The target is a sensory rhodopsin transducer from Bacillota, or possibly one domain of that protein. The site considered here consists of several β-strands, the loops that flank them and a small contribution from a helix.

The target sequence is: MYTYSIPDAYWHSKSNGCFPSHESVCVLNAGRKPAHLSMTLYFEDREKLEGFNSVVEPERTAHIRMDRQKNNAGQTVPMDTPYAIVIKSDVPLKVQYTRMDTSQSEMAIMTAMVKAE

The starting design is a helical minibinder of 69 residues: GNYSDFQIRQMYYMSMDVVKDLAEEGKSKKIRKLAKKSIKEMRKAARKGDMREIYNTIQKMHRKFQKVQ

Backbone model:
């Protein structure tokens, strides 16, 4: 079991125009087996959310839009709420987190590579 | 901002994903038309391979979407 943590994630509900702010968890599965990912979201002041699952085929990449995710219970990633993401995978991955903010006149981006724990 | 080539490439990918959605599902004809034009302009900039031009094209597109209703 391989673990990747993103301790600070966030996306605005507010956008300057119709171009939404959003976040992407980009994963590379360079291996020969499908990767089964499970994401858990942690918050400052509410219960964690579990069961955000994905599969990334061998020798493929995926860009997981956090704003499009639903867990097994039909819950979504809340806007305007600081949170953290913990990803668990049955195979090793390369993981990148990117946040794009459209709340200002100039679009802003932050991206970081995420090391395995 | 002052972004690396890697960051600009990520901005391009994330922006293209959204613009394709707007081209199909934008709430007005003006938004759908602007989105289709923007896809063409973004792809043209990407083919040139100049990261600064790609960044500027994306920012110009974002500013245009701020003015459309």
């Amino acid at each position: 079991m391989y673990t990747y943590s993103i301790p600070d994630a966030y996306w605005h509900s507010k956008s300057n125009g119709c171009f939404p702010s959003h976040e992407s968890v980009c994963v590379l599965n360079a291996g020969r087996k499908p990767a089964h990912l499970s994401m858990t979201l942690y918050f400052e002041d509410r219960e964690k959310l579990e069961g955000f699952n994905s599969v990334v085929e061998p020798e493929r990449t995926a860009h997981i839009r956090m704003d499009r995710q639903k867990n097994n219970a039909g819950q979504t990633v809340p806007m305007d709420t600081p949170y953290a993401i913990v990803i668990k995978s049955d195979v090793p991955l390369k993981v990148q987190y990117t946040r794009m903010d459209t709340s200002q006149s100039e679009m802003a981006i932050m991206t970081a590579m995420v090391k395995a724990e | 901002g002052n972004y690396s080539d890697f960051q600009i490439r990520q901005m391009y990918y994330m922006s293209m994903d959204v613009v394709k959605d707007l081209a199909e599902e934008g709430k007005s004809k003006k938004i759908r038309k602007l989105a289709k034009k923007s896809i063409k302009e973004m792809r043209k900039a990407a083919r040139k391979g100049d990261m600064r031009e790609i960044y500027n094209t994306i920012q110009k597109m974002h500013r245009k979407f701020q003015k459309v209703q």

All structures are computed, and each change in binding is judged from a prediction of the complex rather than measured by experiment. Each candidate is made from, and compared with, the best design up to that point, called the parent.

The first candidate carries F6E and Y13R, both in helix 1, and is predicted to bind better than the starting design, which cannot be placed reliably on the target. In the new complex, Arg13 rests against the target's His63, while Glu6 only grazes its Gln96. Exchanging two aromatics for charged residues may help define which face of the helix is buried, but their contributions are not separated here. Both are carried forward.

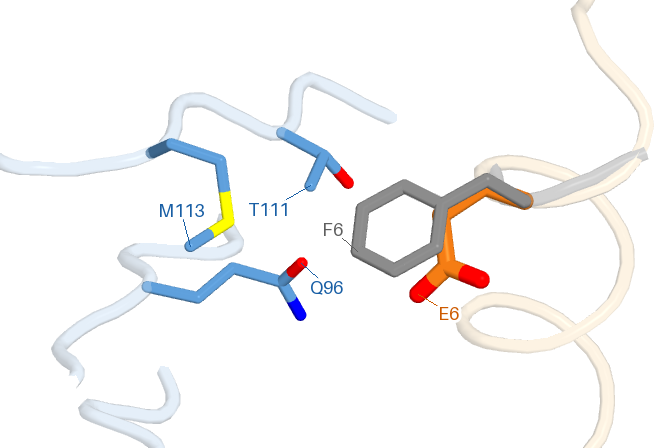
F6E near target Gln96, Thr111 and Met113, with the old side chain in gray, the new one in orange and target residues in blue. These views use one predicted model apiece and draw its polar contacts as dashes; the discussion ignores those that don't recur across predictions.

Combining M11Q and M14Y in helix 1 gives a candidate that scores below the parent. Met11 lies against the target's Met107 and Ile109, and Met14 against its His22, Glu23, Thr98 and Met100. Gln11 exchanges Met107 for Met100, and Tyr14 gives up Glu23 and Thr98 while hydrogen bonding to the backbone of target Pro20. The salt bridge from binder Asp21 to target Arg68 also disappears. Flexible, nonpolar methionines probably fit this surface better, and both stay.

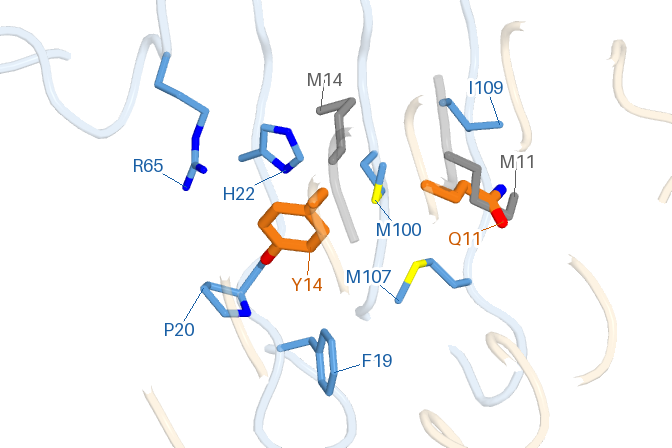
M11Q and M14Y among target residues including Pro20, His22, Met100, Met107 and Ile109.

Y3R, in the N-terminal loop, and R63F, in helix 3, are together predicted to impair binding. Tyr3 packs against target Ile109, which Arg3 scarcely reaches, and Phe63 loses the marginal contact of Arg63 with target Ser105. The loss of aromatic packing is a plausible cause, although an exposed phenylalanine could also contribute. Neither is kept.

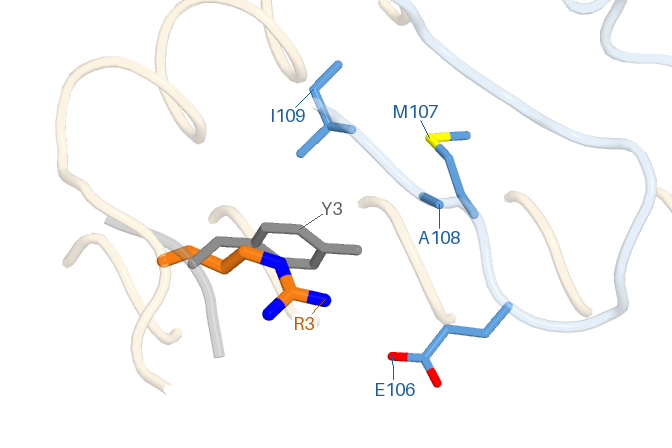
Y3R beside target residues Glu106 to Ile109.

With Q10I in helix 1 and F65W in helix 3, the design is predicted to bind worse, and the parent stands. Ile10 settles against the target's Thr98, Ile109 and Thr111, which Gln10 only brushes, while Trp65 meets the same target residues as Phe65, Cys18 and Phe19. Binder Met14 shifts from target Glu23 to Arg99, but the contacts offer no clear reason for the decline.

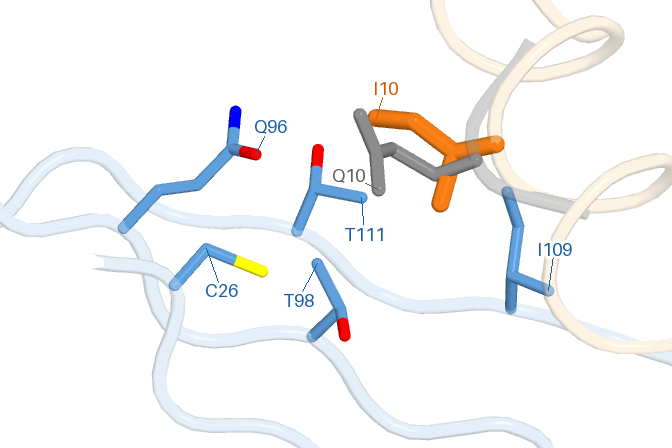
Q10I with target Cys26, Gln96, Thr98, Ile109 and Thr111.

F65W alone scores about level with the parent and is not adopted. Either aromatic side chain covers the target's Cys18 and Phe19, so the larger ring appears to be tolerated without benefit. By inference, Q10I is the likelier liability in the preceding pair.

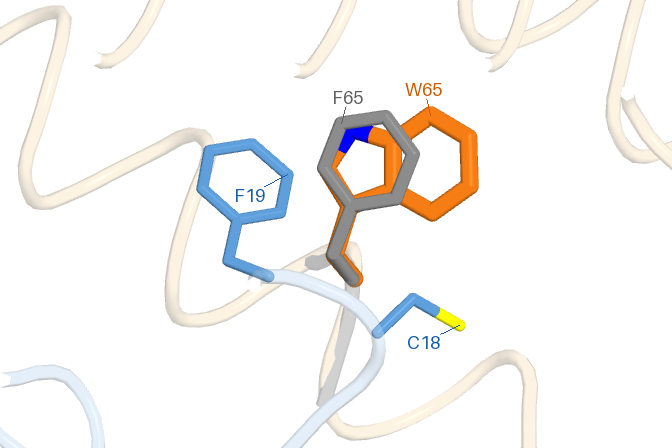
F65W beside target Cys18 and Phe19.

The candidate bearing V19L in helix 1 and H62L in helix 3 scores above the parent and replaces it. Leu19, like the valine, contacts target Phe19. Leu62 forfeits the histidine's hydrogen bond to the backbone of target Gln104, but retains the target's Thr102, Glu106 and Met107 and also reaches Phe19. Binder Gln66 now bonds to that backbone, and binder Asp21 adds a salt bridge to target Arg65. Better burial of Phe19 may explain the gain, to which either leucine could contribute.

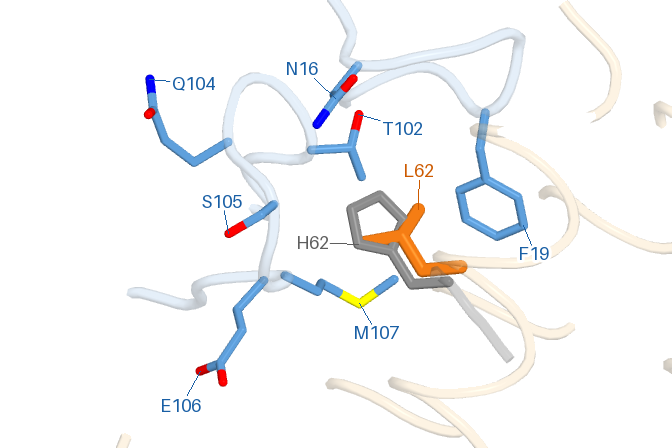
H62L among target residues including Phe19, Thr102, Gln104, Glu106 and Met107.

Introducing Q10E and L22Y into helix 1 leaves predicted binding essentially unchanged. Glu10 stays as loosely associated with the target's strands as Gln10. Tyr22 trades the leucine's contact with target Phe19 for contacts with the target's Cys18 and Pro20, including a hydrogen bond to the Cys18 backbone. Gains and losses may cancel, and the parent is retained.

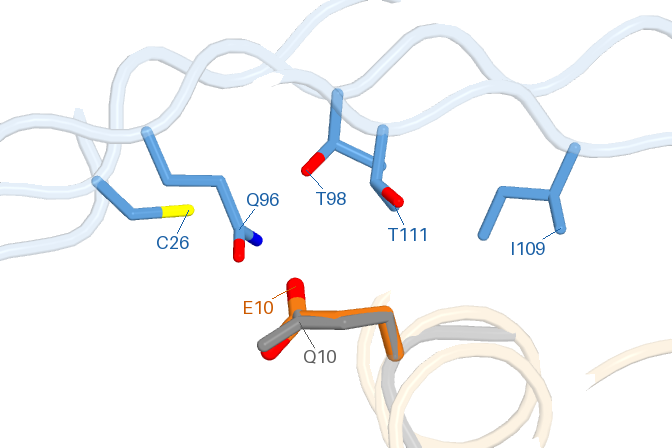
Q10E with target Cys26, Gln96, Thr98, Ile109 and Thr111.

L19V and D21E, two conservative substitutions in helix 1, score far below the parent and are discarded. Val19 still touches target Phe19, although binder Leu22 no longer does. Glu21 pairs only with target Arg68, whereas Asp21 pairs with both Arg65 and Arg68. Looser packing and a displaced carboxylate may both matter, though the contact changes are modest for so large a decline.

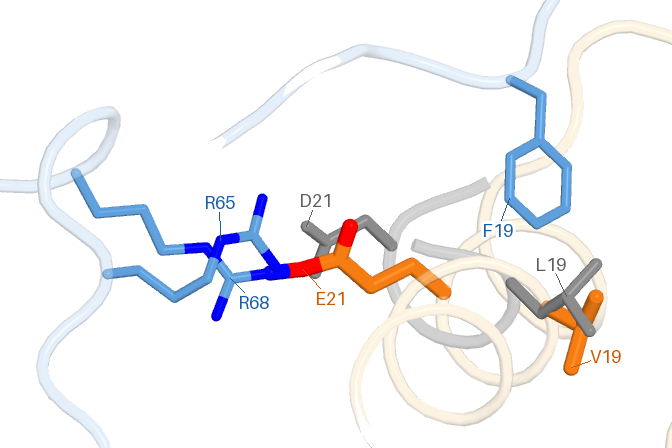
L19V and D21E with target Phe19, Arg65 and Arg68.

The single substitution L62F in helix 3 makes no appreciable difference to predicted binding. The ring keeps the leucine's partners and adds the target's Asn16 and Ser105. However, binder Asp21 loses its salt bridge to target Arg65, and binder Gln66 its hydrogen bond to target Gln104, which may offset the extra packing. The parent keeps Leu62.

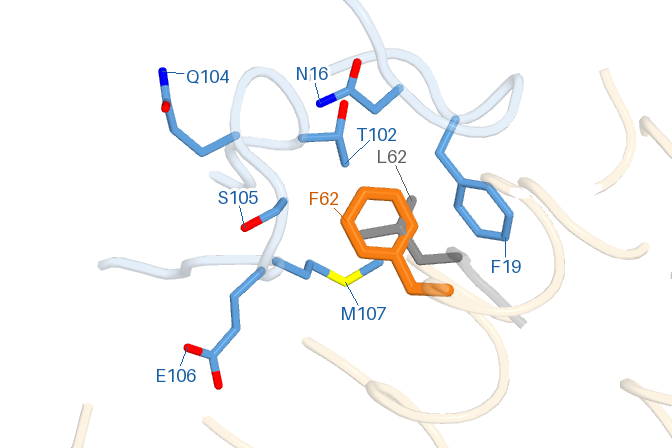
L62F among target residues including Asn16, Phe19, Gln104 and Ser105.

Pairing R13Y in helix 1 with F65L in helix 3 is predicted to impair binding severely. Tyr13 stays against target His63 but lacks the hydrogen bond that Arg13 makes to it in the parent. Leu65 still meets the target's Cys18 and Phe19, though with a smaller, nonaromatic surface. Either change could be responsible, and neither is carried forward.

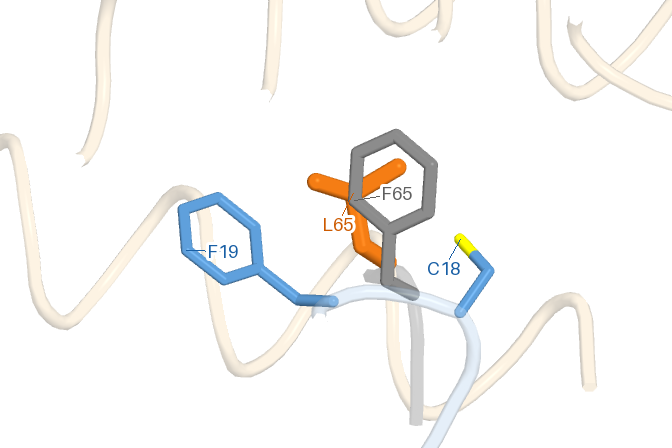
F65L beside target Cys18 and Phe19.

On its own, F65L also scores far below the parent, so it suffices for a large loss. Leucine keeps the same two partners, but binder Leu22 parts from target Phe19, and binder Gln66 loses its hydrogen bond to the backbone of target Ser105. Since tryptophan is tolerated here, a broad aromatic face seems necessary to seat the target's loop. Phe65 remains.

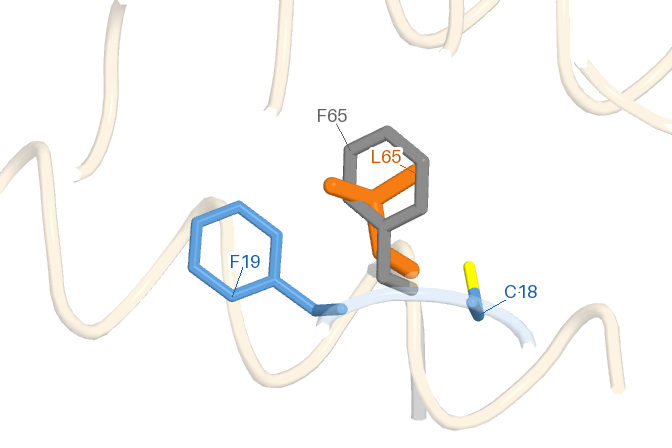
F65L as a single substitution, with target Cys18 and Phe19.

A candidate with M11F in helix 1 and Q66K in helix 3 is predicted to bind much worse and is set aside. In the parent, Met11 contacts the target's Met107 and Ile109, while Gln66 lies against its Asn16 and hydrogen bonds to its backbone at Gln104 and Ser105. The candidate yields no reliable complex, so new contacts cannot be assigned. A rigid ring may crowd the interface, or lysine may fail to replace the amide's bonds.

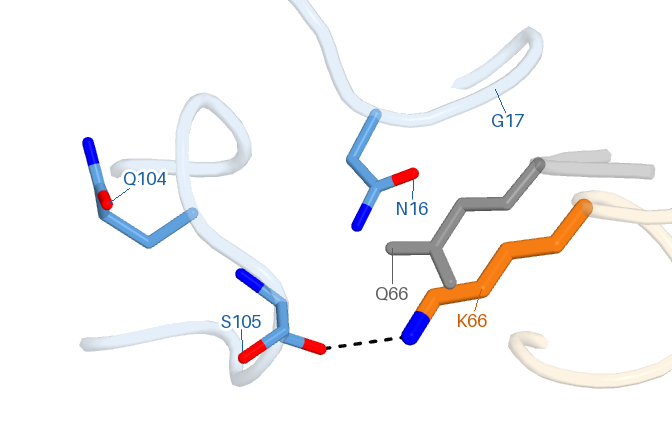
Q66K with target Asn16, Gly17, Gln104 and Ser105.

F65S and Q66H, neighbors in helix 3, together score far below the parent. Both new residues hydrogen bond to target Asn16, the serine to its backbone. In exchange, position 65 leaves the target's Cys18 and Phe19, and position 66 loses its bonds to the target backbone at Gln104 and Ser105. The new polar contacts apparently cannot compensate, and the pair is dropped.

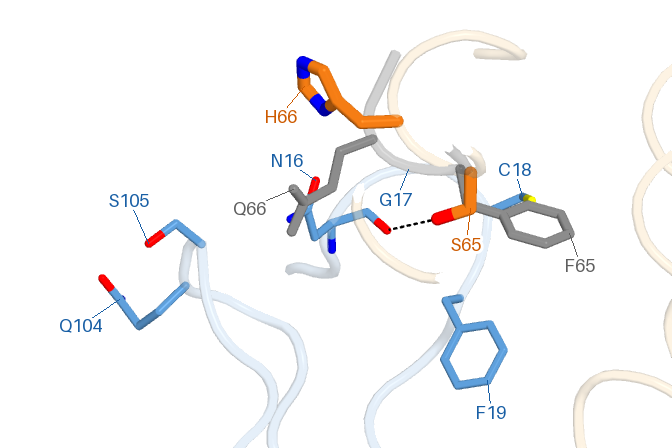
F65S and Q66H with target residues Asn16 to Phe19, Gln104 and Ser105.

The reversion R13Y, made alone, is predicted to impair binding. Tyrosine preserves packing against target His63 but not the hydrogen bond, and a new salt bridge between binder Asp17 and target Arg65 does not make up the difference. Arginine's long, flexible hydrogen-bond donor probably suits this histidine better, and it is retained.

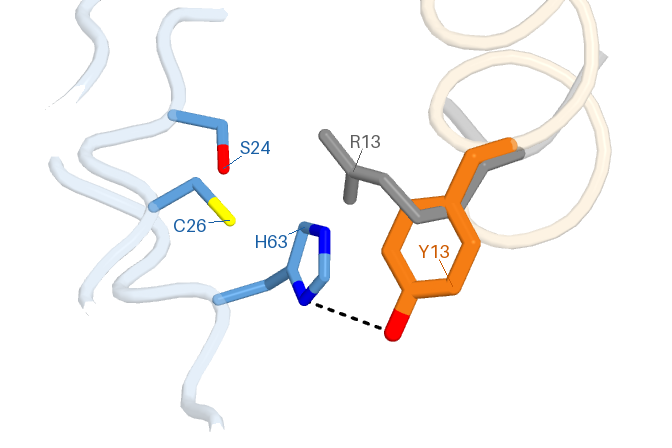
R13Y near target Ser24, Cys26 and His63.

Q10V, in helix 1, is predicted to improve binding and enters the parent. Valine turns the glutamine's glancing contacts into packing against the target's Thr98 and Thr111, and binder Met14 gains contact with target Arg99. A compact nonpolar side chain plausibly matches the threonine methyl groups. The result with isoleucine suggests little room for more bulk, although that candidate has a different parent and a second substitution.

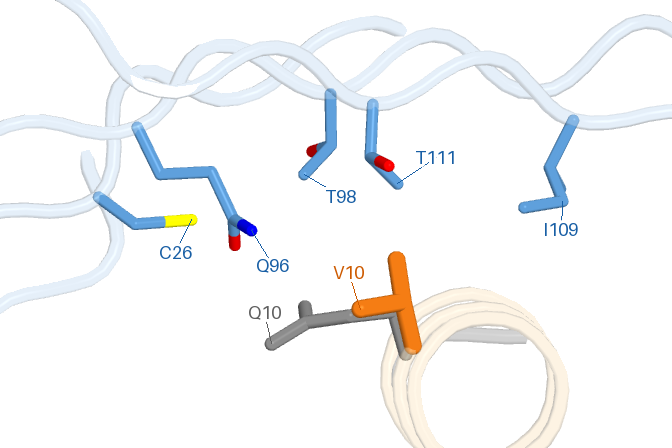
Q10V with target Cys26, Gln96, Thr98, Ile109 and Thr111.

When L62F is combined with K64E in helix 3, the candidate scores above the parent, and both substitutions are kept. Phe62 again extends the leucine's contacts to the target's Asn16 and Ser105, while neither lysine nor glutamate at position 64 holds a lasting contact with the target. Because L62F alone is neutral in the earlier parent, the gain may reflect altered charge, the presence of binder Val10 or the combination. The contacts do not settle the question.

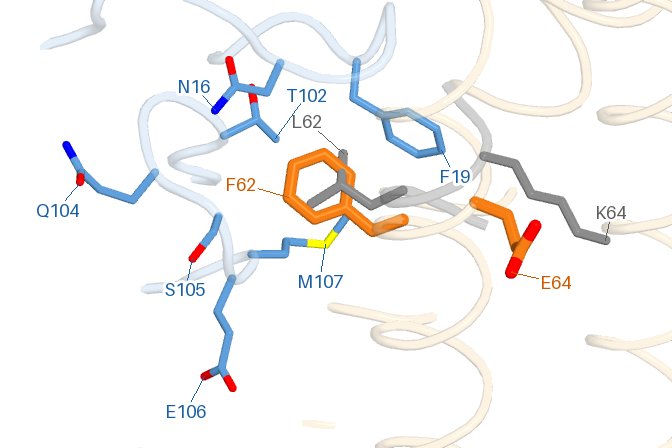
L62F and K64E, with target residues including Asn16, Phe19, Ser105 and Met107.

The helix 1 substitutions V10F and D21N give a design predicted to bind much worse, leaving the parent in place. Phe10 keeps target Thr111 but moves from Thr98 to Gln96, and binder Tyr3 and Gln7 each lose an interaction with target Ile109. Neutral Asn21 loses the salt bridge to target Arg68 and finds no stable partner. Excess bulk and lost charge are both credible causes.

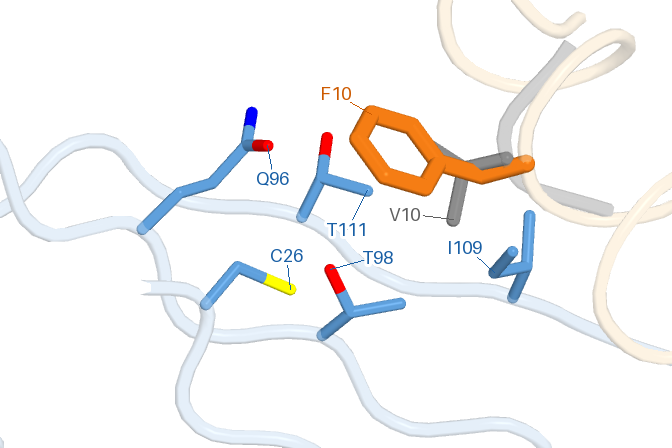
V10F with target Cys26, Gln96, Thr98, Ile109 and Thr111.

F62Y adds a hydroxyl group in helix 3 and scores below the parent. Tyr62 hydrogen bonds to the target backbone at Thr102 and Gln104 but loses contact with target Asn16, and binder Leu22 parts from target Cys18. The cost of burying a polar group may outweigh the new bonds, so phenylalanine stays.

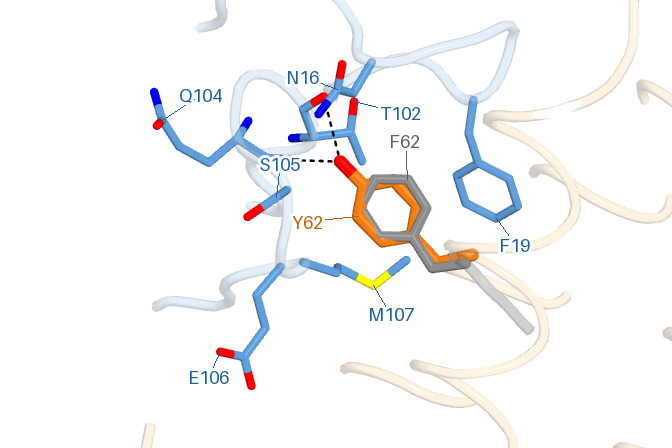
F62Y among target residues including Asn16, Phe19, Thr102 and Gln104.

The best design overall is therefore the candidate that introduces L62F and K64E. Relative to the starting design it carries F6E, Q10V, Y13R, V19L, H62F and K64E, and it is predicted to bind far better, with a confidently modelled interface.

Its sequence is: GNYSDEQIRVMYRMSMDVLKDLAEEGKSKKIRKLAKKSIKEMRKAARKGDMREIYNTIQKMFREFQKVQ

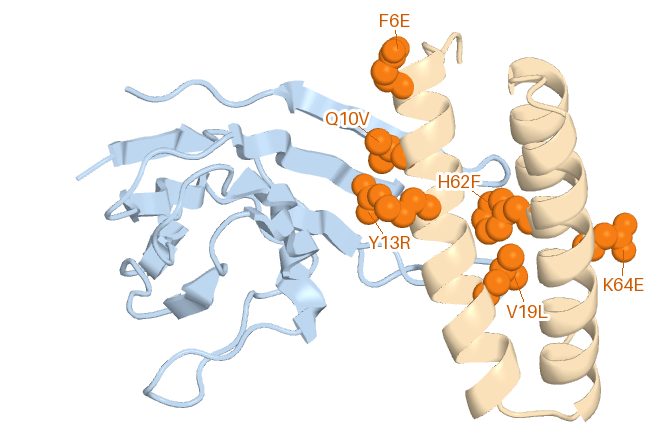
The final complex, with the target in pale blue, the binder in pale orange and side chains that differ from the start as orange spheres.

The predictions favor a binder that surrounds the target's Phe19 with nonpolar side chains, here Val18, Leu19, Leu22, Met61, Phe62 and Phe65. Binder position 65 is best kept aromatic, and position 62 suits phenylalanine or leucine. A second nonpolar patch sets binder Tyr3, Met11 and Met14 against the target's Ile109, Met107 and Met100, with a compact valine at position 10 facing its Thr98 and Thr111. Around these patches, the favored polar residues are Arg13 against target His63, Asp21 paired with target Arg68, and Gln66 bonded to the backbone of target Ser105.

The evidence is most direct for binder positions 10, 13, 62 and 65, whereas preferences at 3, 11, 14, 19, 21 and 66 rest on paired substitutions. The predictions argue against shrinking the aromatic at 65 or placing tyrosine at 13 or 62 and, less certainly, against larger hydrophobic residues at 10 or replacement of Asp21, Met11 and Met14. More generally, they favor preserving close nonpolar packing over exchanging it for additional hydrogen bonds.